Q: The target is a DUF3144 domain-containing protein from Xanthomonadaceae, or possibly one domain of it. Its sequence: MSQQDTPAPGTVGTPLDPAFFDCVNQYLELTNKHAQQHGLKRTSIAALYAAARFNAHVYLSVEGDAAAARSEFLDYMTTLYRRMLNEHLDGLGQERNIAVGESELAAEYAALQAAQAAAANADKPE

The starting design is a 63-residue minibinder: SQFREFQFRYVETKYDQLISQAQDILRNAIRKGKSKRTVREIARQLRKIQRMKQQFEEDAARQ

Folding the sequences together gives this model.
Amino acid sequence: MSQQDTPAPGTVGTPLDPAFFDCVNQYLELTNKHAQQHGLKRTSIAALYAAARFNAHVYLSVEGDAAAARSEFLDYMTTLYRRMLNEHLDGLGQERNIAVGESELAAEYAALQAAQAAAANADKPE
Amino acid sequence: SQFREFQFRYVETKYDQLISQAQDILRNAIRKGKSKRTVREIARQLRKIQRMKQQFEEDAARQ
């Protein structure tokens, strides 16, 4: 799982640093609270709605030619979100011992898993 | 754009994490004196991950 590779101390400005995860954890705390109050399905859609609105706001705030870049922005955001869904399905499925089907990231995992298997086979009792 | 740059760095970080894990596996295999065949296979897999990152970077440069 990607959580195993903690960034080196003192790395400034890298994505996925402690401050990023502090923000993520605050959002998750809020969605958990809302799910307890309103149910998982409603909360899931509300979180998706809020993320889409905020990201549209950010796009309009930083893009100099919103009409020209629209299709590219939508493609980029949906591709990234799909990757994140794969990452979390794969990770949560493993943590909870739930079969989640084949990951779209399987090729990336396969190379690492093959390296791990090669190392482990050499360590097995003969 | 700046928005794309952050999201590019997100995926780049994920590849760097995979590369770092594979590098650790390789270094451990060498330190433990694993066979040349084992070390070569691990190195081959590390190169596959590096090629995936390179392809991602090339694809992103076309946007």
């Amino acid at each position: 799982m990607s959580q195993q590779d903690t960034p080196a101390p003192g790395t400034v400005g890298t994505p996925l640093d402690p401050a990023f995860f502090d923000c993520v954890n605050q959002y998750l705390e809020l969605t958990n609270k809302h799910a307890q109050q309103h149910g998982l399905k409603r909360t899931s859609i509300a979180a998706l709605y809020a993320a889409a609105r905020f990201n549209a706001h950010v796009y309009l705030s930083v893009e100099g030619d919103a009409a020209a870049a629209r299709s590219e922005f939508l493609d980029y955001m949906t591709t990234l979100y799909r990757r994140m869904l794969n990452e979390h399905l794969d990770g949560l499925g493993q943590e909870r011992n739930i079969a989640v089907g084949e990951s779209e990231l399987a090729a990336e995992y396969a190379a690492l898993q093959a390296a791990q298997a090669a190392a482990a086979n050499a360590d097995k009792p003969e | 754009s700046q928005f794309r740059e952050f999201q590019f760095r997100y995926v780049e970080t994920k590849y760097d994490q995979l590369i770092s894990q594979a590098q650790d596996i390789l270094r451990n295999a060498i330190r433990k004196g694993k066979s040349k065949r084992t070390v070569r296979e691990i190195a081959r897999q590390l190169r596959k991950i590096q090629r995936m990152k390179q392809q991602f970077e090339e694809d992103a440069a076309r946007q």

What site does it occupy?

A: A mostly helical surface. The binder's first helix runs past the target's Phe73, Tyr76, Leu80 and Glu87, and both of its helices meet an alanine-rich target helix around Leu112. The structures and all effects on binding described here are computed, not measured.

Q: The first trial is I49L, in the binder's second helix. What happens?

A: The predicted effect is neutral. Leucine rests against the target's Ala111 and Leu112 just as isoleucine does, so either shape seems to fill this greasy spot. The starting design remains the running best.

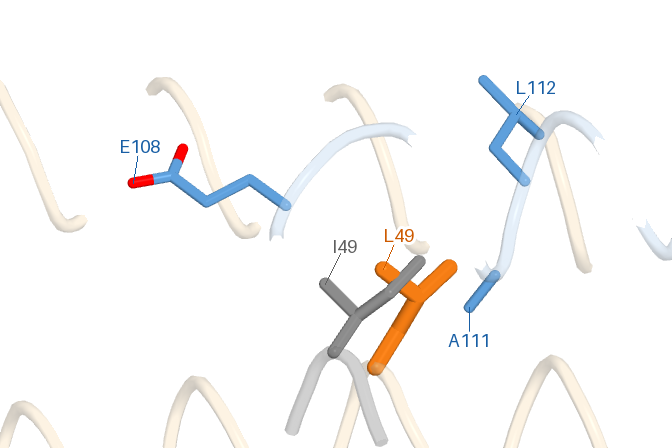
I49L beside the target's Glu108, Ala111 and Leu112, with the old side chain gray, the new one orange and target residues blue. In every panel, a dashed line is a polar contact in that particular model; the text follows the consensus of the predictions, so the two can differ.

Q: What about Q45Y, one turn earlier?

A: It comes out about level in the prediction and is not kept. Tyrosine covers the same target residues as glutamine, Ala111, Ala114 and Ala115, so the ring apparently fits without adding much.

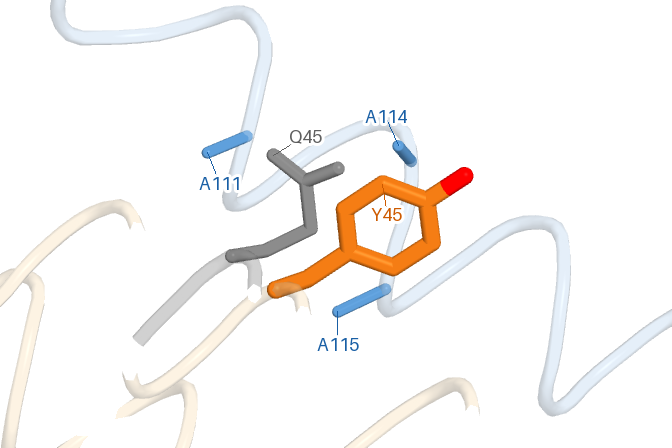
Q45Y with the target's Ala111, Ala114 and Ala115.

Q: And K14D, in the first helix?

A: The predicted effect is negative. The binder's Lys14 forms a salt bridge with the target's Glu87. Aspartate pairs with the target's Arg83 instead, but puts a negative charge close to Glu87, and that repulsion probably offsets the new bridge. The binder's Tyr15 also loses its hydrogen bond to Glu108. Lysine stays.

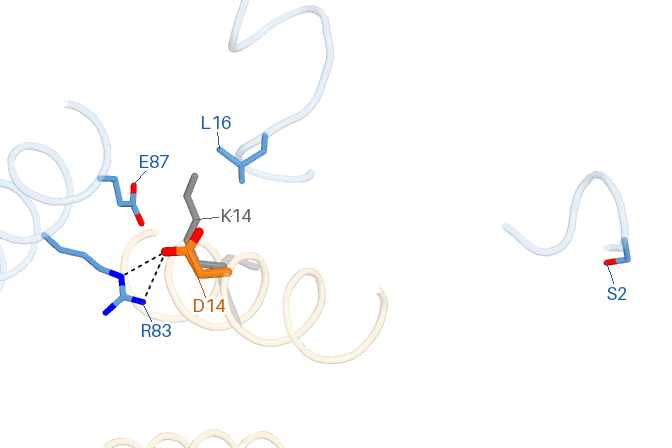
K14D with the target's Leu16, Arg83 and Glu87.

Q: How does Q7Y, also in the first helix, fare?

A: It comes out ahead in the prediction and becomes the running best. Glutamine touches the target's Tyr76, Met77 and Leu80; tyrosine touches Tyr76, Thr79 and Leu80. The binder's Phe6 and Phe8 also gain packing, although its Tyr15 loses the hydrogen bond to Glu108. A broad ring plausibly suits this largely hydrophobic patch better than a flexible amide.

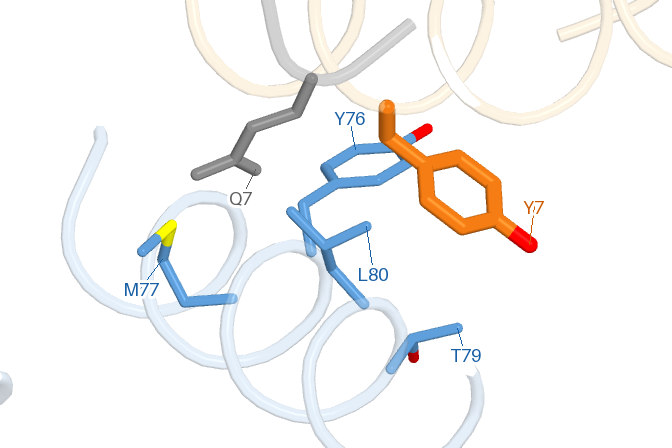
Q7Y with the target's Tyr76, Met77, Thr79 and Leu80.

Q: What does A22R do, further along that helix?

A: It falls far behind in the prediction and is dropped. The binder's Ala22 only grazes the target's Leu112, and with arginine there is no reliable model of the complex. A long, charged side chain may simply not fit, but there are no new contacts to check that against.

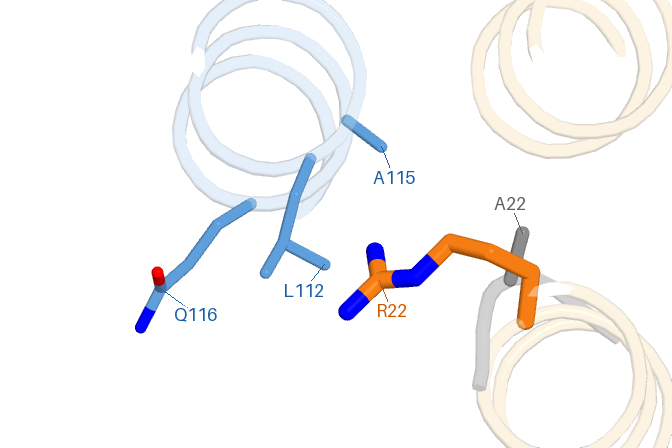
A22R with the target's Leu112, Ala115 and Gln116.

Q: Next come L18F and Q45S together, one in each helix. What is the result?

A: The pair comes out behind in the prediction. Phenylalanine keeps leucine's contacts with the target's Glu108 and Leu112 and adds Tyr109. The short serine reaches only Ala115, giving up Ala111 and Ala114. That lost coverage could be the cost, though the trial cannot separate the two changes. Neither is kept.

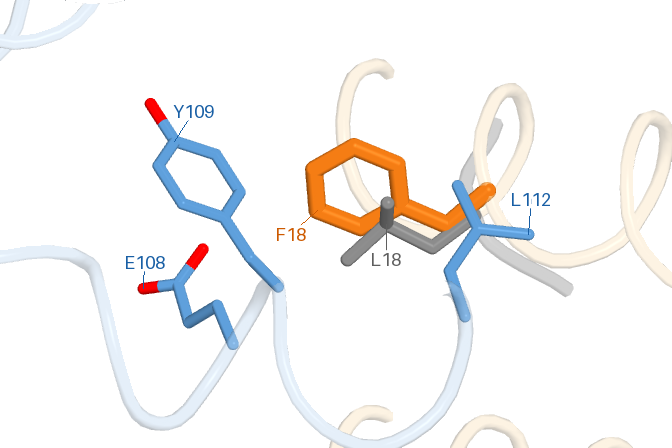
L18F with the target's Glu108, Tyr109 and Leu112.

Q: What about I42L, in the second helix?

A: The prediction is essentially unchanged, so isoleucine stays. The side chain's contact moves from the target's Ala119 to Ala115, and the binder's Glu41 leaves Ala118. Trading one small hydrophobic partner for another seems to be an even exchange.

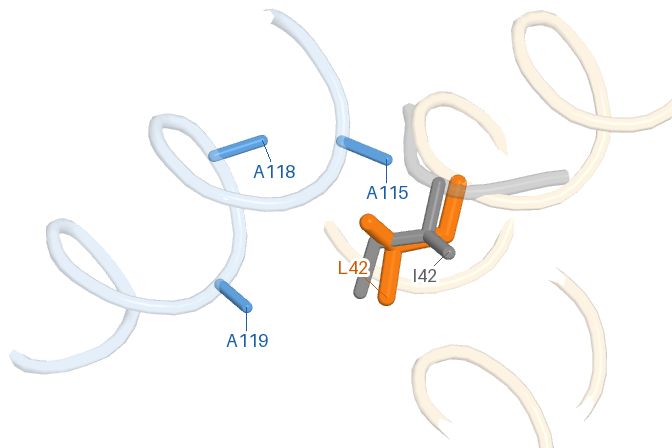
I42L with the target's Ala115, Ala118 and Ala119.

Q: And Q45R?

A: Its predicted effect is negative, and glutamine stays. Arginine still touches the target's Ala114 and Ala115 but misses Ala111. These alanines offer no partner for a charge, which may be why arginine does worse here than the uncharged glutamine or tyrosine.

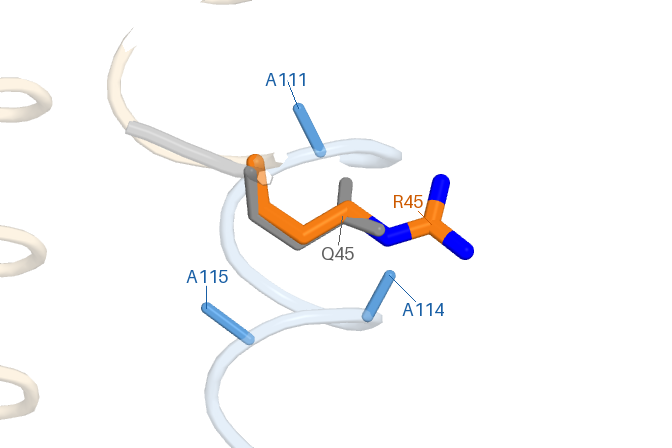
Q45R with the target's Ala111, Ala114 and Ala115.

Q: What happens with Y7D in the first helix plus E41R in the second?

A: This design trails the running best in the prediction and is set aside. Aspartate hydrogen-bonds to the target's Tyr76 but gives up tyrosine's packing on Thr79 and Leu80, and the binder's Phe3 loses Val58 and Met77. Arginine touches the target's Ala118, as glutamate does. Losing the ring is the likelier cause, given the earlier result with Q7Y, but is not isolated here.

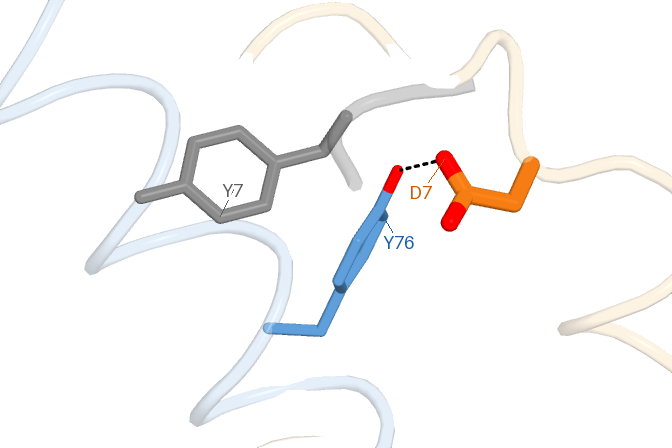
Y7D with the target's Tyr76, the old binder laid onto the new pose.

Q: How about I42M?

A: It comes out behind in the prediction, so it is not adopted. Methionine keeps the target's Ala119 and adds Ala115, while the binder's Phe6 loses Pro15 and its Glu41 loses Ala118. That last loss also occurs with leucine, so the contacts give no clear explanation. Methionine's greater flexibility may be a cost.

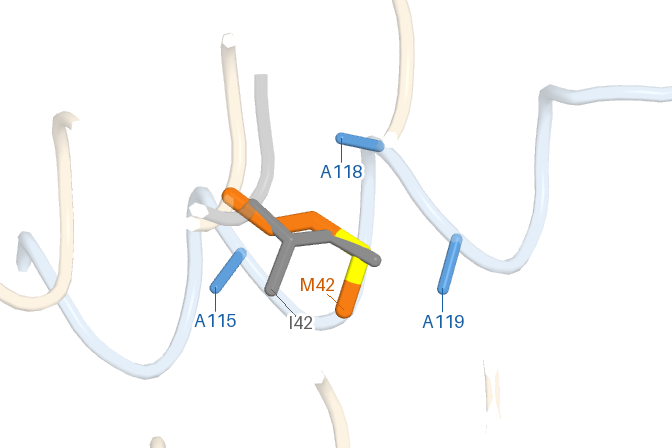
I42M with the target's Ala115, Ala118 and Ala119.

Q: What do V11Q and I25M, both in the first helix, do together?

A: The predicted effect is strongly negative, and both are discarded. Glutamine adds a hydrogen bond to valine's existing contact with the target's Arg83. Methionine adds Leu112 to isoleucine's Ala115 and Gln116. Elsewhere, the binder's Phe6 and Arg9 come off Pro15, and its Ile49 off Leu112. The longer side chains may disturb the surrounding fit, though neither can be singled out.

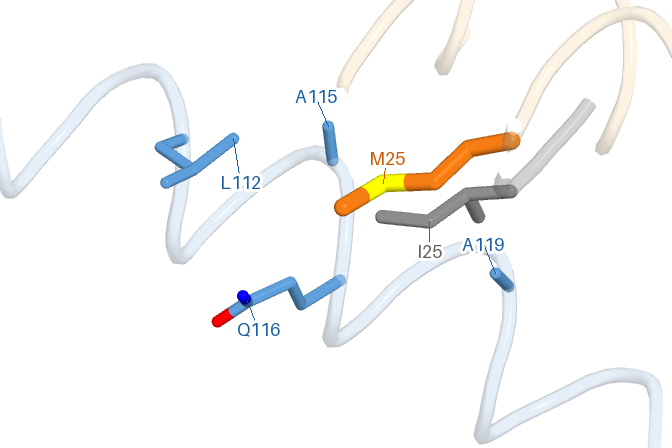
I25M with the target's Leu112, Ala115, Gln116 and Ala119.

Q: And Y10I with V11A, neighbors in that helix?

A: They land far behind in the prediction and are not kept. The binder's Tyr10 lies against the target's Leu16, Leu80, Arg83, Met84 and Glu87, and hydrogen-bonds to Glu87. Isoleucine retains only Leu16. Alanine merely brushes Leu80 and Arg83, where valine sits firmly against Arg83. The binder also shifts position, suggesting that these two residues together anchor the helix.

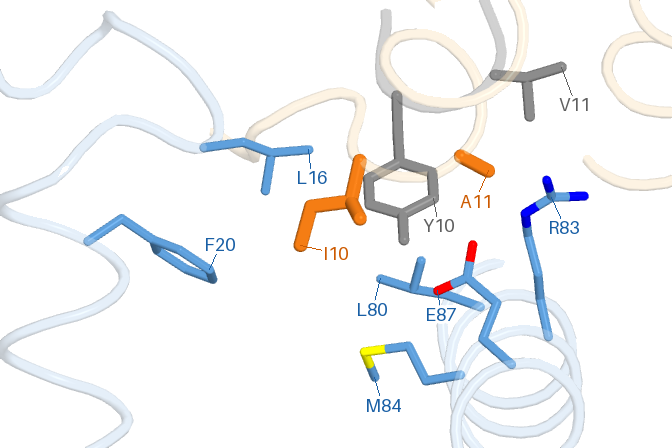
Y10I and V11A with the target's Leu16, Phe20, Leu80, Arg83, Met84 and Glu87.

Q: What about L18I with Q45M?

A: The predicted effect is negative, so the running best stands. Methionine covers the same three target alanines as glutamine. Isoleucine keeps the target's Leu112 but loses Glu108, perhaps because it branches closer to the backbone than leucine. That is the visible loss, although either change could be responsible.

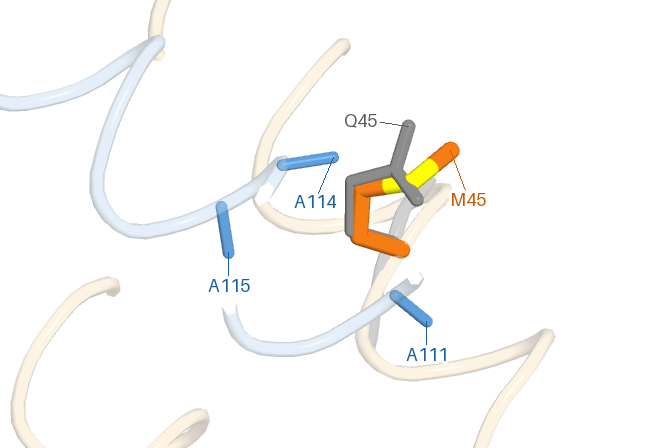
Q45M with the target's Ala111, Ala114 and Ala115.

Q: How do Q2N and K14L fare, both in the first helix?

A: They come out far behind in the prediction and are dropped. The shorter asparagine hardly reaches the target's Val62, which glutamine contacts. Leucine keeps lysine's contact with Leu16 and adds Arg83, but cannot form the salt bridge to Glu87. Together with K14D, this suggests the positive charge matters, though Q2N may share the cost.

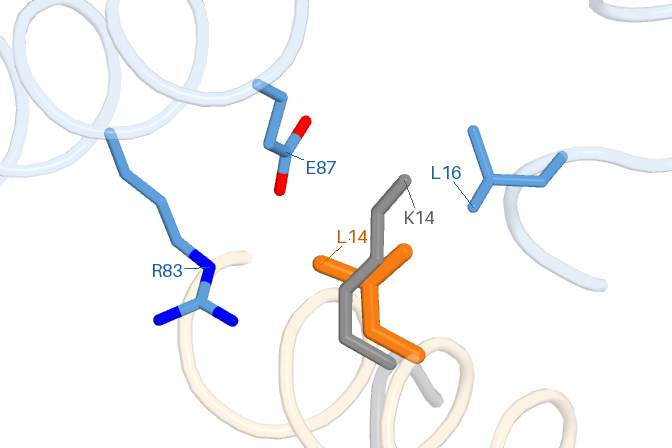
K14L with the target's Leu16, Arg83 and Glu87.

Q: What about Q2Y, near the binder's N-terminus, with K34F, in the loop between its helices?

A: The predicted effect is positive, and this becomes the running best. Position 2 moves from the target's Val62 to Thr11 and Val12 in a loop, and the binder's Glu5, Phe6 and Arg9 also gain contact with Val12. Phenylalanine gives up lysine's salt bridge to the target's Asp123 but lies against Ala119, Ala122 and Asp123. The rings seem to extend packing at both ends of the interface, and the credit belongs to the pair.

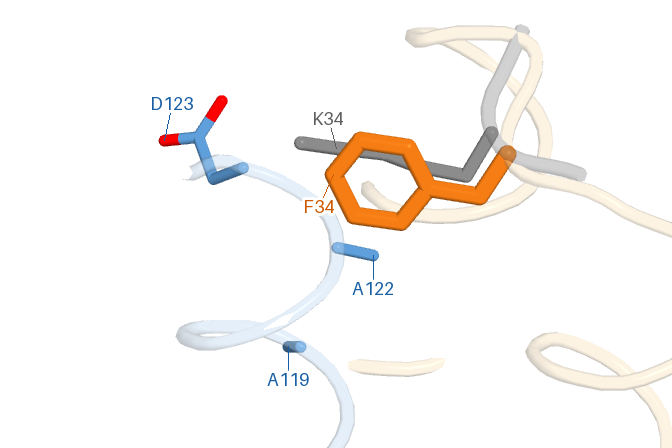
K34F with the target's Ala119, Ala122 and Asp123.

Q: And F3Y with L18V, both in the first helix?

A: That combination comes out behind in the prediction and is not kept. Tyrosine retains phenylalanine's contacts with the target's Tyr59, Phe73 and Met77 and hydrogen-bonds to the Tyr59 backbone, but loses Val58. Valine keeps Leu112 and, like isoleucine, misses Glu108. A hydroxyl in a hydrophobic pocket or the shorter reach at position 18 could explain it.

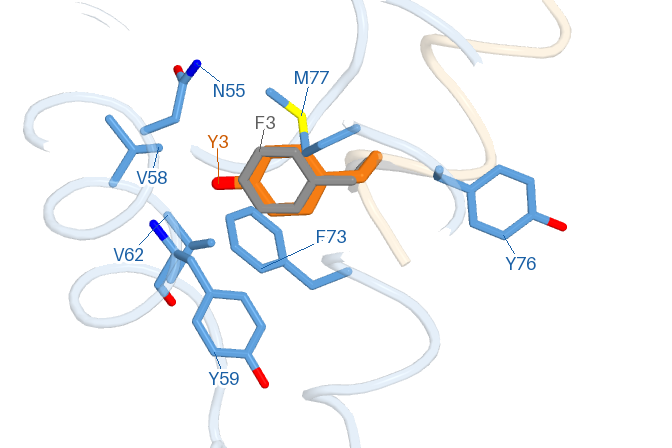
F3Y with the target's Val58, Tyr59, Phe73 and Met77.

Q: Which design is best overall?

A: The one carrying Q2Y, Q7Y and K34F. It comes out far ahead of the start in the prediction, with a confidently modelled interface in which the binder's Lys32 supplies a salt bridge to the target's Asp123. Its sequence: SYFREFYFRYVETKYDQLISQAQDILRNAIRKGFSKRTVREIARQLRKIQRMKQQFEEDAARQ

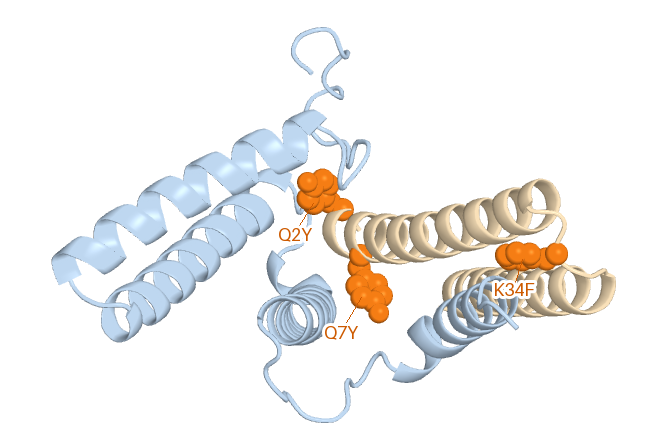
The final complex, with the target pale blue, the binder pale orange and side chains that differ from the start as orange spheres.

Q: What does this target want from a binder?

A: The predictions favor aromatic rings along the first helix: the binder's Phe3 by the target's Phe73 and Met77, Tyr7 by Tyr76 and Leu80, and Tyr10 by Met84 and Glu87. They also favor a positive charge at binder position 14 facing Glu87 and, as a pair, rings at positions 2 and 34.

Elsewhere, the favored designs keep compact hydrophobic residues: the binder's Val11, Leu18 and Ile25, all tested only in paired changes, and isoleucine or leucine at 42 and 49. Position 45 takes glutamine or tyrosine against the target's alanines.

The predictions argue against arginine at 22 or 45, aspartate at 14, methionine at 42, and shrinking 10 and 11 together. An added hydrogen bond or contact is no guarantee of a predicted gain, especially when packing is lost elsewhere.